G27 on the target has no side chain, so a binder meets it mainly through its backbone. It belongs to the loop G26-G27-N28-G29 of the RNA-binding protein HI_1333 from *Haemophilus influenzae*. Beside this loop lie a greasy patch, chiefly L30, L35, L62 and I63, and a charged rim that includes E32, D56, E58, R69 and E70. A good partner has to satisfy all three surfaces at once.

Target, RNA-binding protein HI_1333: MTTLSTKQKQFLKGLAHHLNPVVMLGGNGLTEGVLAEIENALNHHELIKVKVAGADRETKQLIINAIVRETKAAQVQTIGHILVLYRPSEEAKIQLPRK

The binder was an 82-residue minibinder. Its helix 1 ran along the loop and the greasy patch, while helix 2 faced R69, T59 and E58.

Starting design, the first baseline: SPAAQREIGKYQAGVHTVRFLKNRGPPSAETLQQIQERLAIVQRKIRSTDDPEVKKQLKQWEKELVAMVKEAKAARAAAANQ

Structure prediction before any mutation:
């Protein structure tokens, strides 16, 4: 489980502001293929946006909770249908500020 | 109908997601809880909808979710005896 301080979340929110979603979930929800896409995107970019389309609030929360649990990524922010995730890779591409 | 399909679509991702989570391996307590919560949501909608097309699909998912709860409880009981 990736744990972030308030300072680190604010830093990541700033970096994420101009990103476009790289993974989209539709009517099939979380699948093995979608999870693999999210895993690959986290490994390459560390900080990504995922769009959870067409879901009511309870379904969106279920899907977000499932993604966070399965990837061990930090939930940086959720704005509407956009989930911002961060997970450091072995290459440590993003340098977080100190806690 | 298109209206019925839009209404049905609001529940599809949730049902598919808990099915996925159940199938990834022995269900955790959290996964069992999520299946039970999804079942309750589907059951509540079945009671409140008048559209027979919507009700038919939701009853199919209810049957599947009931089976998932039963299977998850059995798997967890078996694991607890290890």
């Amino acid at each position: 489980m990736t744990t972030l301080s308030t300072k680190q979340k604010q830093f990541l929110k700033g970096l994420a502001h101009h990103l476009n979603p790289v993974v989209m979930l539709g009517g099939n929800g979380l699948t093995e293929g979608v999870l693999a896409e999210i895993e690959n995107a986290l490994n390459h970019h560390e900080l990504i946006k995922v769009k959870v389309a067409g879901a009511d609030r309870e379904t969106k929360q279920l899907i977000i909770n499932a993604i966070v649990r399965e990837t061990k990524a930090a939930q940086v922010q959720t704005i509407g249908h956009i989930l911002v995730l961060y997970r450091p890779s072995e290459e440590a591409k993003i340098q977080l500020p100190r806690k | 109908s298109p209206a019925a399909q839009r209404e049905i679509g609001k529940y599809q991702a949730g049902v598919h997601t808990v099915r996925f989570l159940k199938n990834r391996g022995p269900p955790s307590a959290e996964t069992l809880q999520q299946i039970q919560e999804r079942l309750a949501i589907v059951q509540r909608k079945i009671r409140s909808t008048d559209d027979p097309e919507v009700k038919k699909q939701l009853k199919q998912w209810e049957k599947e979710l009931v089976a998932m709860v039963k299977e998850a409880k059995a798997a967890r009981a078996a694991a607890a005896n290890q």

Every structure and every outcome below was computed by a model, and none has been tested at the bench. Each mutant was compared with the baseline of the moment, and a mutation joined the baseline only if its mutant ranked higher.

### Mutant 1: A67K

The mutation A67K, on the binder's helix 3, left the ranking about the same, and the baseline stayed as it was. Neither A67 nor K67 held a lasting contact with the target. The one recorded change was elsewhere: the binder's Q12 no longer packed against the target's G27. The added positive charge probably had no partner close enough to matter.

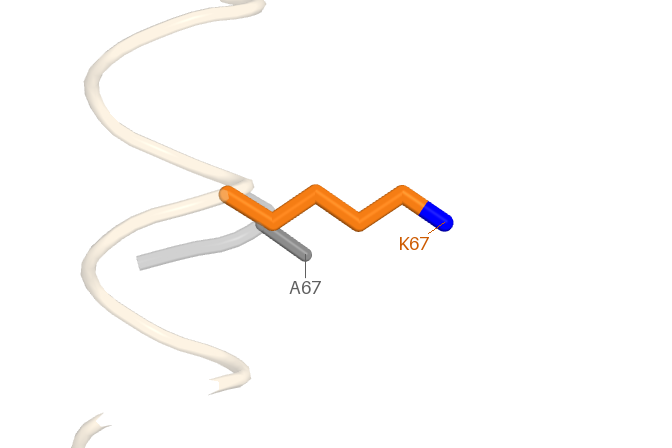
A67K in close-up, with the old side chain in gray and the new one in orange; no target residue is close enough to be drawn in blue. These views use one predicted model apiece and draw its polar contacts as dashes; the discussion ignores those that don't recur across predictions.

### Mutant 2: F20A

F20A, on helix 1, ranked lower than the baseline and was not kept. F20 had covered the target's L30, T31, E32 and L35, whereas A20 reached only T31. Some contacts appeared nearby: Q12 hydrogen-bonded to N28, H16 to the backbone of N28, and R24 packed on L35. Others went, including the salt bridge from E30 to R69. The likeliest reason for the drop is the loss of a large aromatic surface over L30 and L35.

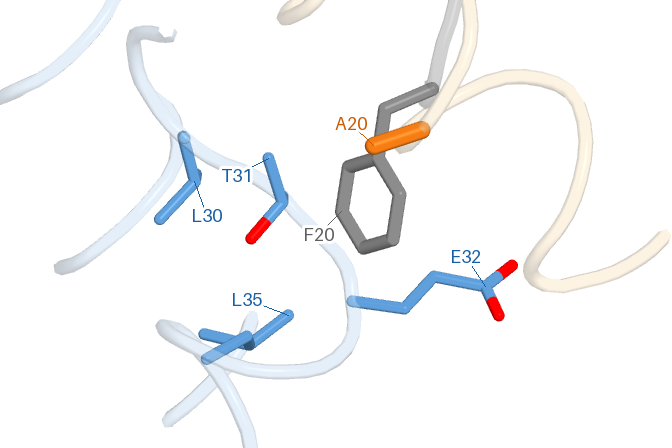
F20A in close-up, with the target's L30, T31, E32 and L35.

### Mutant 3: R6K

R6K, near the start of helix 1, was computed to be neither favorable nor unfavorable, so the baseline was unchanged. R6 made no steady contact with the target, and neither did K6. Both side chains are positively charged, and this swap probably altered little that the target could sense.

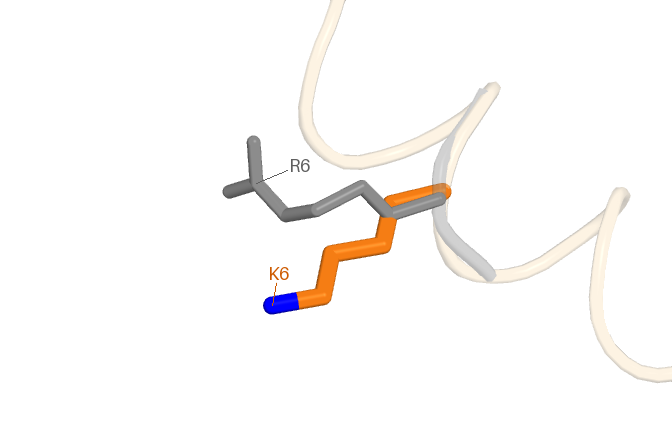
R6K in close-up; no target residue is close enough to be drawn.

### Mutant 4: A13N

A13N, on helix 1, was predicted to impair binding severely, and the baseline stood. A13 had shared a backbone-to-backbone hydrogen bond with the target's G27. In the mutant that bond was gone, and N13 merely packed against G27, while Q12 lost its own packing there. Asparagine is larger than alanine, so it may have kept the two backbones from meeting as before.

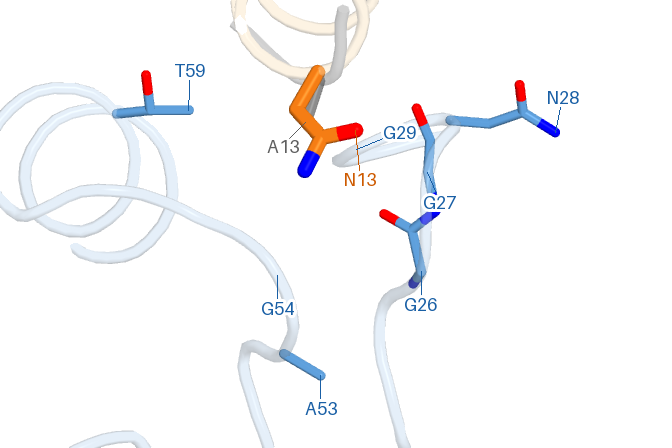
A13N in close-up, with the target's G26, G27, N28, G29, A53, G54 and T59.

### Mutant 5: Q34E

Q34E, on helix 2, ranked higher than the baseline and was carried forward. Q34 had packed on the target's L62 and hydrogen-bonded to R69. E34 kept the packing on L62 and replaced the hydrogen bond with a salt bridge to R69. No other contact changed. A negative charge facing the positive R69 is a reasonable explanation for the predicted gain.

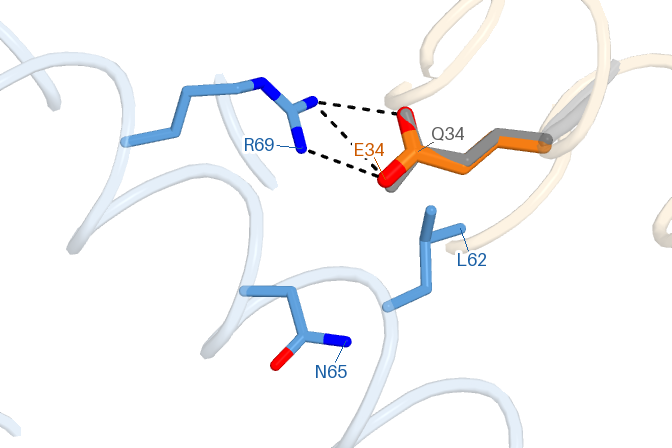
Q34E in close-up, with the target's L62, N65 and R69.

### Mutant 6: T17L

With Q34E now in the baseline, T17L on helix 1 ranked far lower and was dropped. T17 had hydrogen-bonded to the backbone of the target's L30 and packed on L30, L62 and I63. L17 still packed on L62 and I63 but lost both its contacts with L30. Nearby, V18 came away from L62, and L21 from A66 and E70, though H16 gained a hydrogen bond to the backbone of N28. Leucine has no hydroxyl, and that missing polar group probably cost more than the extra grease returned.

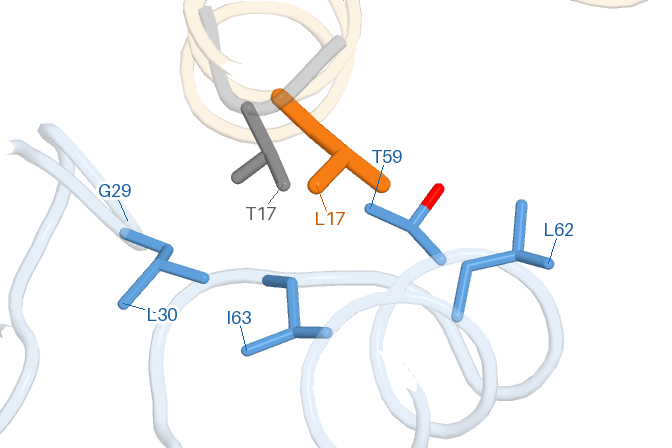
T17L in close-up, with the target's G29, L30, T59, L62 and I63.

### Mutant 7: L21Y

L21Y, one helical turn further along, was computed to be strongly unfavorable, and the baseline did not change. L21 had packed on the target's A66 and E70. Y21 kept A66, lost E70 and formed a hydrogen bond to R69, while A13 gained packing on G27. These gains evidently did not make up for the change. Tyrosine is bulkier than leucine and carries a polar group, so it may have suited this spot poorly.

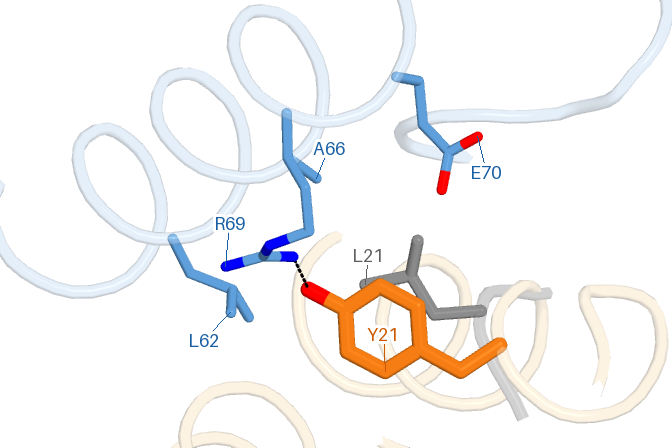
L21Y in close-up, with the target's L62, A66, R69 and E70.

### Mutant 8: T17V

T17V, a second mutation at position 17, was also predicted to impair binding by a wide margin, and the baseline was kept. Valine is close to threonine in size but lacks the hydroxyl. V17 packed on the target's L30, L62 and I63 just as T17 had, and it touched G29 as well. What disappeared was the hydrogen bond to the backbone of L30. With the packing preserved, the lost hydrogen bond is the most likely cause, and the same reading fits T17L.

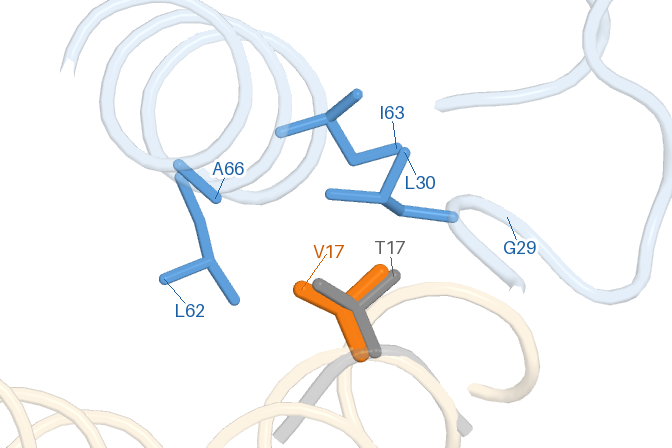
T17V in close-up, with the target's G29, L30, L62, I63 and A66.

### Mutant 9: F20R

F20R returned to the aromatic position on helix 1 and ranked far lower, so it was not kept. In the baseline, F20 packed on the target's L30, T31, E32 and L35. For this mutant the model offered no placement trustworthy enough to read contacts from. A charged side chain is a poor match for the greasy L30 and L35, which agrees with the milder drop seen when F20A simply removed the ring.

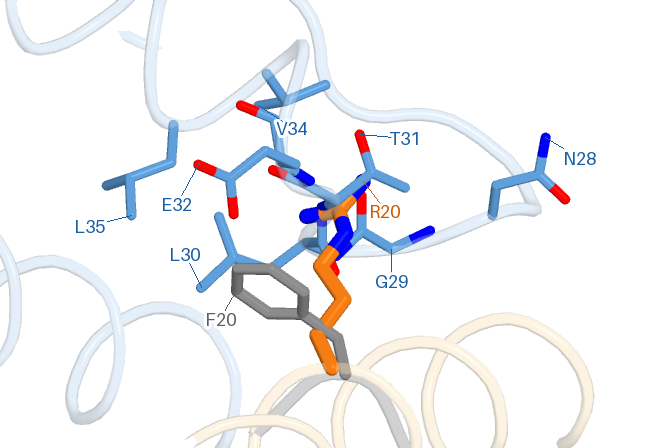
F20R in close-up, laid onto the earlier design's pose, with the target's N28, G29, L30, T31, E32, V34 and L35.

### Mutant 10: R24L

R24L, toward the end of helix 1, ranked about level with the baseline, which stayed in place. R24 had formed salt bridges with the target's E32 and E70 and had packed on E70. L24 kept only the packing, and L21 lost its own contact with E70. On contacts alone a drop might have been expected, and they do not explain why none was predicted.

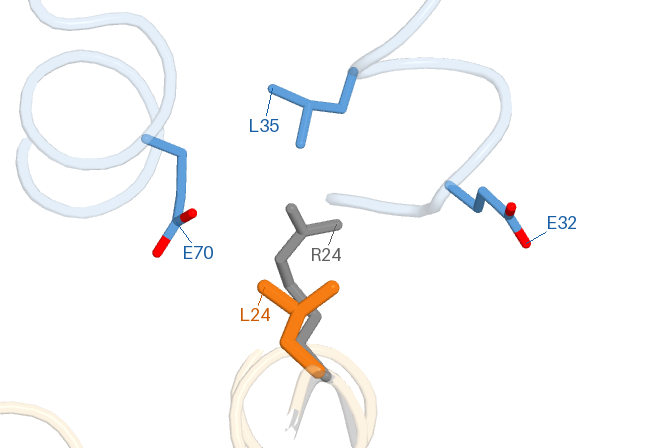
R24L in close-up, with the target's E32, L35 and E70.

### Mutant 11: V18N

V18N, on helix 1, was computed to be unfavorable, and the baseline remained. V18 had packed on the target's L62, while N18 only grazed it. A13 gained packing on G27, without rescuing the ranking. Asparagine is polar and L62 is greasy, so this was probably a mismatch of character.

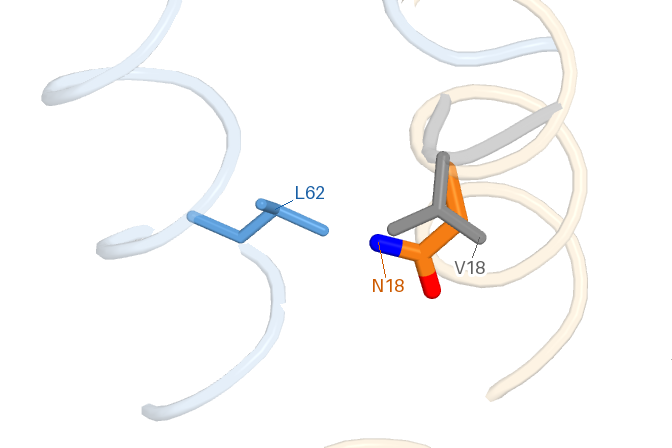
V18N in close-up, with the target's L62.

### Mutant 12: R44M

R44M, on helix 2, made no real difference to the ranking, and the baseline was retained. R44 had formed a salt bridge with the target's E58 in the starting design, but in the baseline of this round it was only brushing that residue. M44 made no steady contact at all. With so little contact to lose, the flat result is unsurprising.

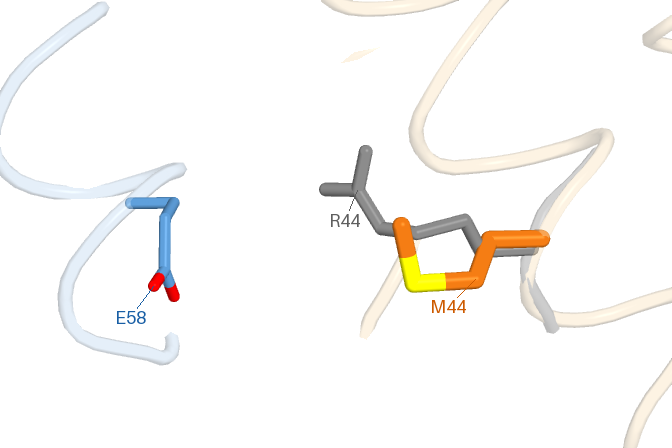
R44M in close-up, with the target's E58.

### Mutant 13: R38I

R38I, also on helix 2, was predicted neither to improve nor to impair binding, so it was not adopted. R38 had hydrogen-bonded to the target's T59, and I38 packed on L62 instead. Around it, K10 gained a backbone-to-backbone hydrogen bond with D56, and A13 packed on G27. Against that, T17 and V18 lost their packing on L62, and R24 its packing on E70. The gains and losses may simply have balanced.

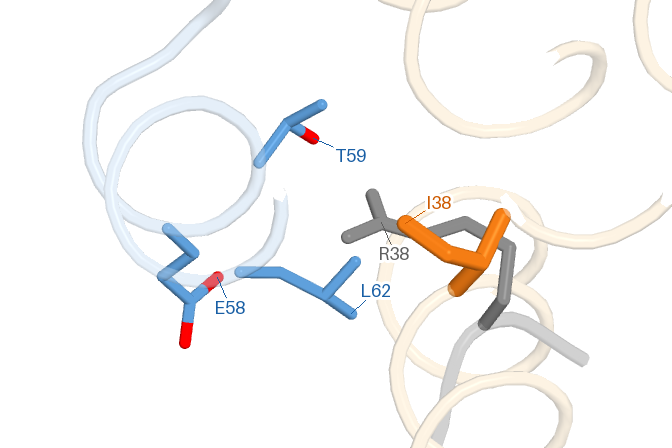
R38I in close-up, with the target's E58, T59 and L62.

### Mutant 14: G14Y

G14Y, on helix 1, ranked far below the baseline and was discarded. G14 had made only marginal contact with the target's T59 and L62. Y14 packed on both, and R38 gained a salt bridge with D56. Yet V18 and E34 lost their packing on L62, and L21 its packing on E70. A large ring where there had been no side chain probably crowded the neighbors out of place.

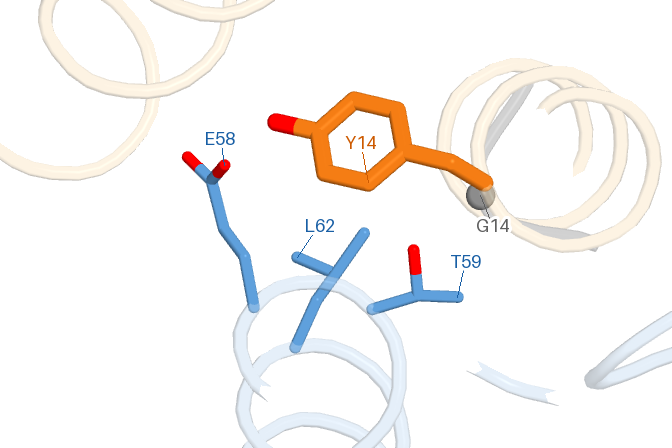
G14Y in close-up, with the target's E58, T59 and L62.

### Mutant 15: R38A

R38A, a second mutation at position 38, ranked higher, and it joined Q34E in the baseline. The hydrogen bond from R38 to the target's T59 was lost, and A38 made only slight contact with L62. T17 and V18 lost packing on L62, and H16 its hydrogen bond to N28. In exchange, K10 formed a backbone-to-backbone hydrogen bond with D56, and both K10 and Y11 packed on D56. The small size of alanine may have helped, since the bulkier I38 brought no gain, but the contacts do not settle the matter.

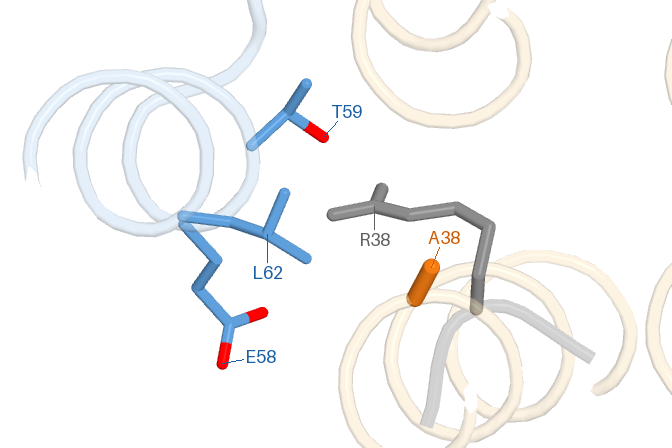
R38A in close-up, with the target's E58, T59 and L62.

### Mutant 16: Y11W

Y11W, on helix 1, was predicted to impair binding severely, and the baseline held. Y11 had hydrogen-bonded to the target's D56 and packed on it. W11 lost both contacts and packed on T59 instead. K45 picked up a salt bridge with D56, while Q12 lost its packing on G27. Tryptophan is larger than tyrosine and has no hydroxyl, so it was probably a poor substitute beside D56.

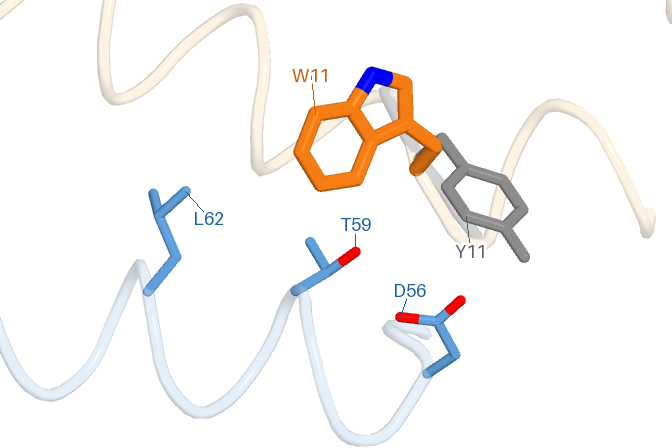
Y11W in close-up, with the target's D56, T59 and L62.

### Mutant 17: E34M

E34M, at the helix 2 position already changed once, ranked about the same as the baseline and was not carried forward. E34 had packed on the target's A66 and R69 and formed a salt bridge with R69. M34 gave up the salt bridge, kept the packing and added N65, while S28 and T31 gained hydrogen bonds to R69. The new contacts may have offset the lost charge.

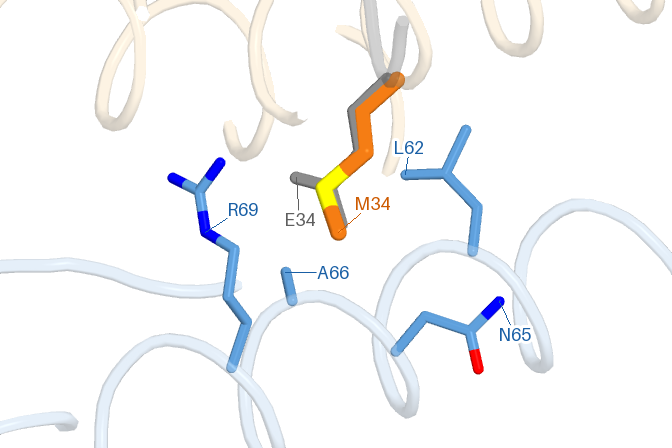
E34M in close-up, with the target's L62, N65, A66 and R69.

### The final design

The best design overall was the starting sequence with Q34E + R38A. It ranked far higher than the start, and the model was confident of its predicted interface.

Final design: SPAAQREIGKYQAGVHTVRFLKNRGPPSAETLQEIQEALAIVQRKIRSTDDPEVKKQLKQWEKELVAMVKEAKAARAAAANQ

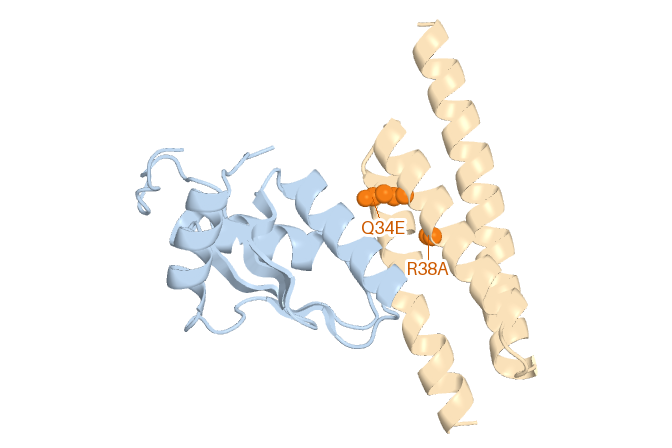
The whole final complex, with the target in pale blue, the binder in pale orange, and the side chains that differ from the start as orange spheres.

### What this target wants from a binder

The predictions favor a helix 1 that keeps close to the glycine loop. Position 13 called for a small residue: alanine let the backbone bond with the target's G27, and asparagine was computed to be much worse. Position 14 is best left as glycine, at least in preference to a large aromatic. Position 11 favored tyrosine, which met D56, over tryptophan.

Position 17 needed more than grease. Leucine and valine both lost threonine's hydrogen bond to the backbone of L30, and both ranked far lower. Position 20 wanted a broad aromatic side chain over L30 and L35; alanine was worse, and arginine worse still. Leucine at 21 and valine at 18 were favored over the more polar residues tried there. The lesson at 18 is less secure, because in the final model V18 no longer had a listed contact with L62.

On helix 2, position 34 suited glutamate facing R69. Methionine did about as well, so charge is one workable answer there and not a strict requirement. At position 38, alanine was favored over arginine, while isoleucine was no better than arginine. A hydrogen bond to T59 therefore seems dispensable.

Charge on the rim deserves similar caution. Replacing R24 or R44 with a greasy residue changed little, despite the acidic residues nearby. Positions 6 and 67, away from the target, tolerated the swaps tried. K10, Q12, H16, E30 and I41 also touched the target in the final model, but none was mutated, so their importance remains open.

The things to avoid, on these predictions, are bulk against the glycine loop, polar or charged groups over the greasy patch, and greasy replacements that give up a hydrogen bond to the target's backbone. A new contact is no guarantee either: several mutants gained one and still ranked far lower.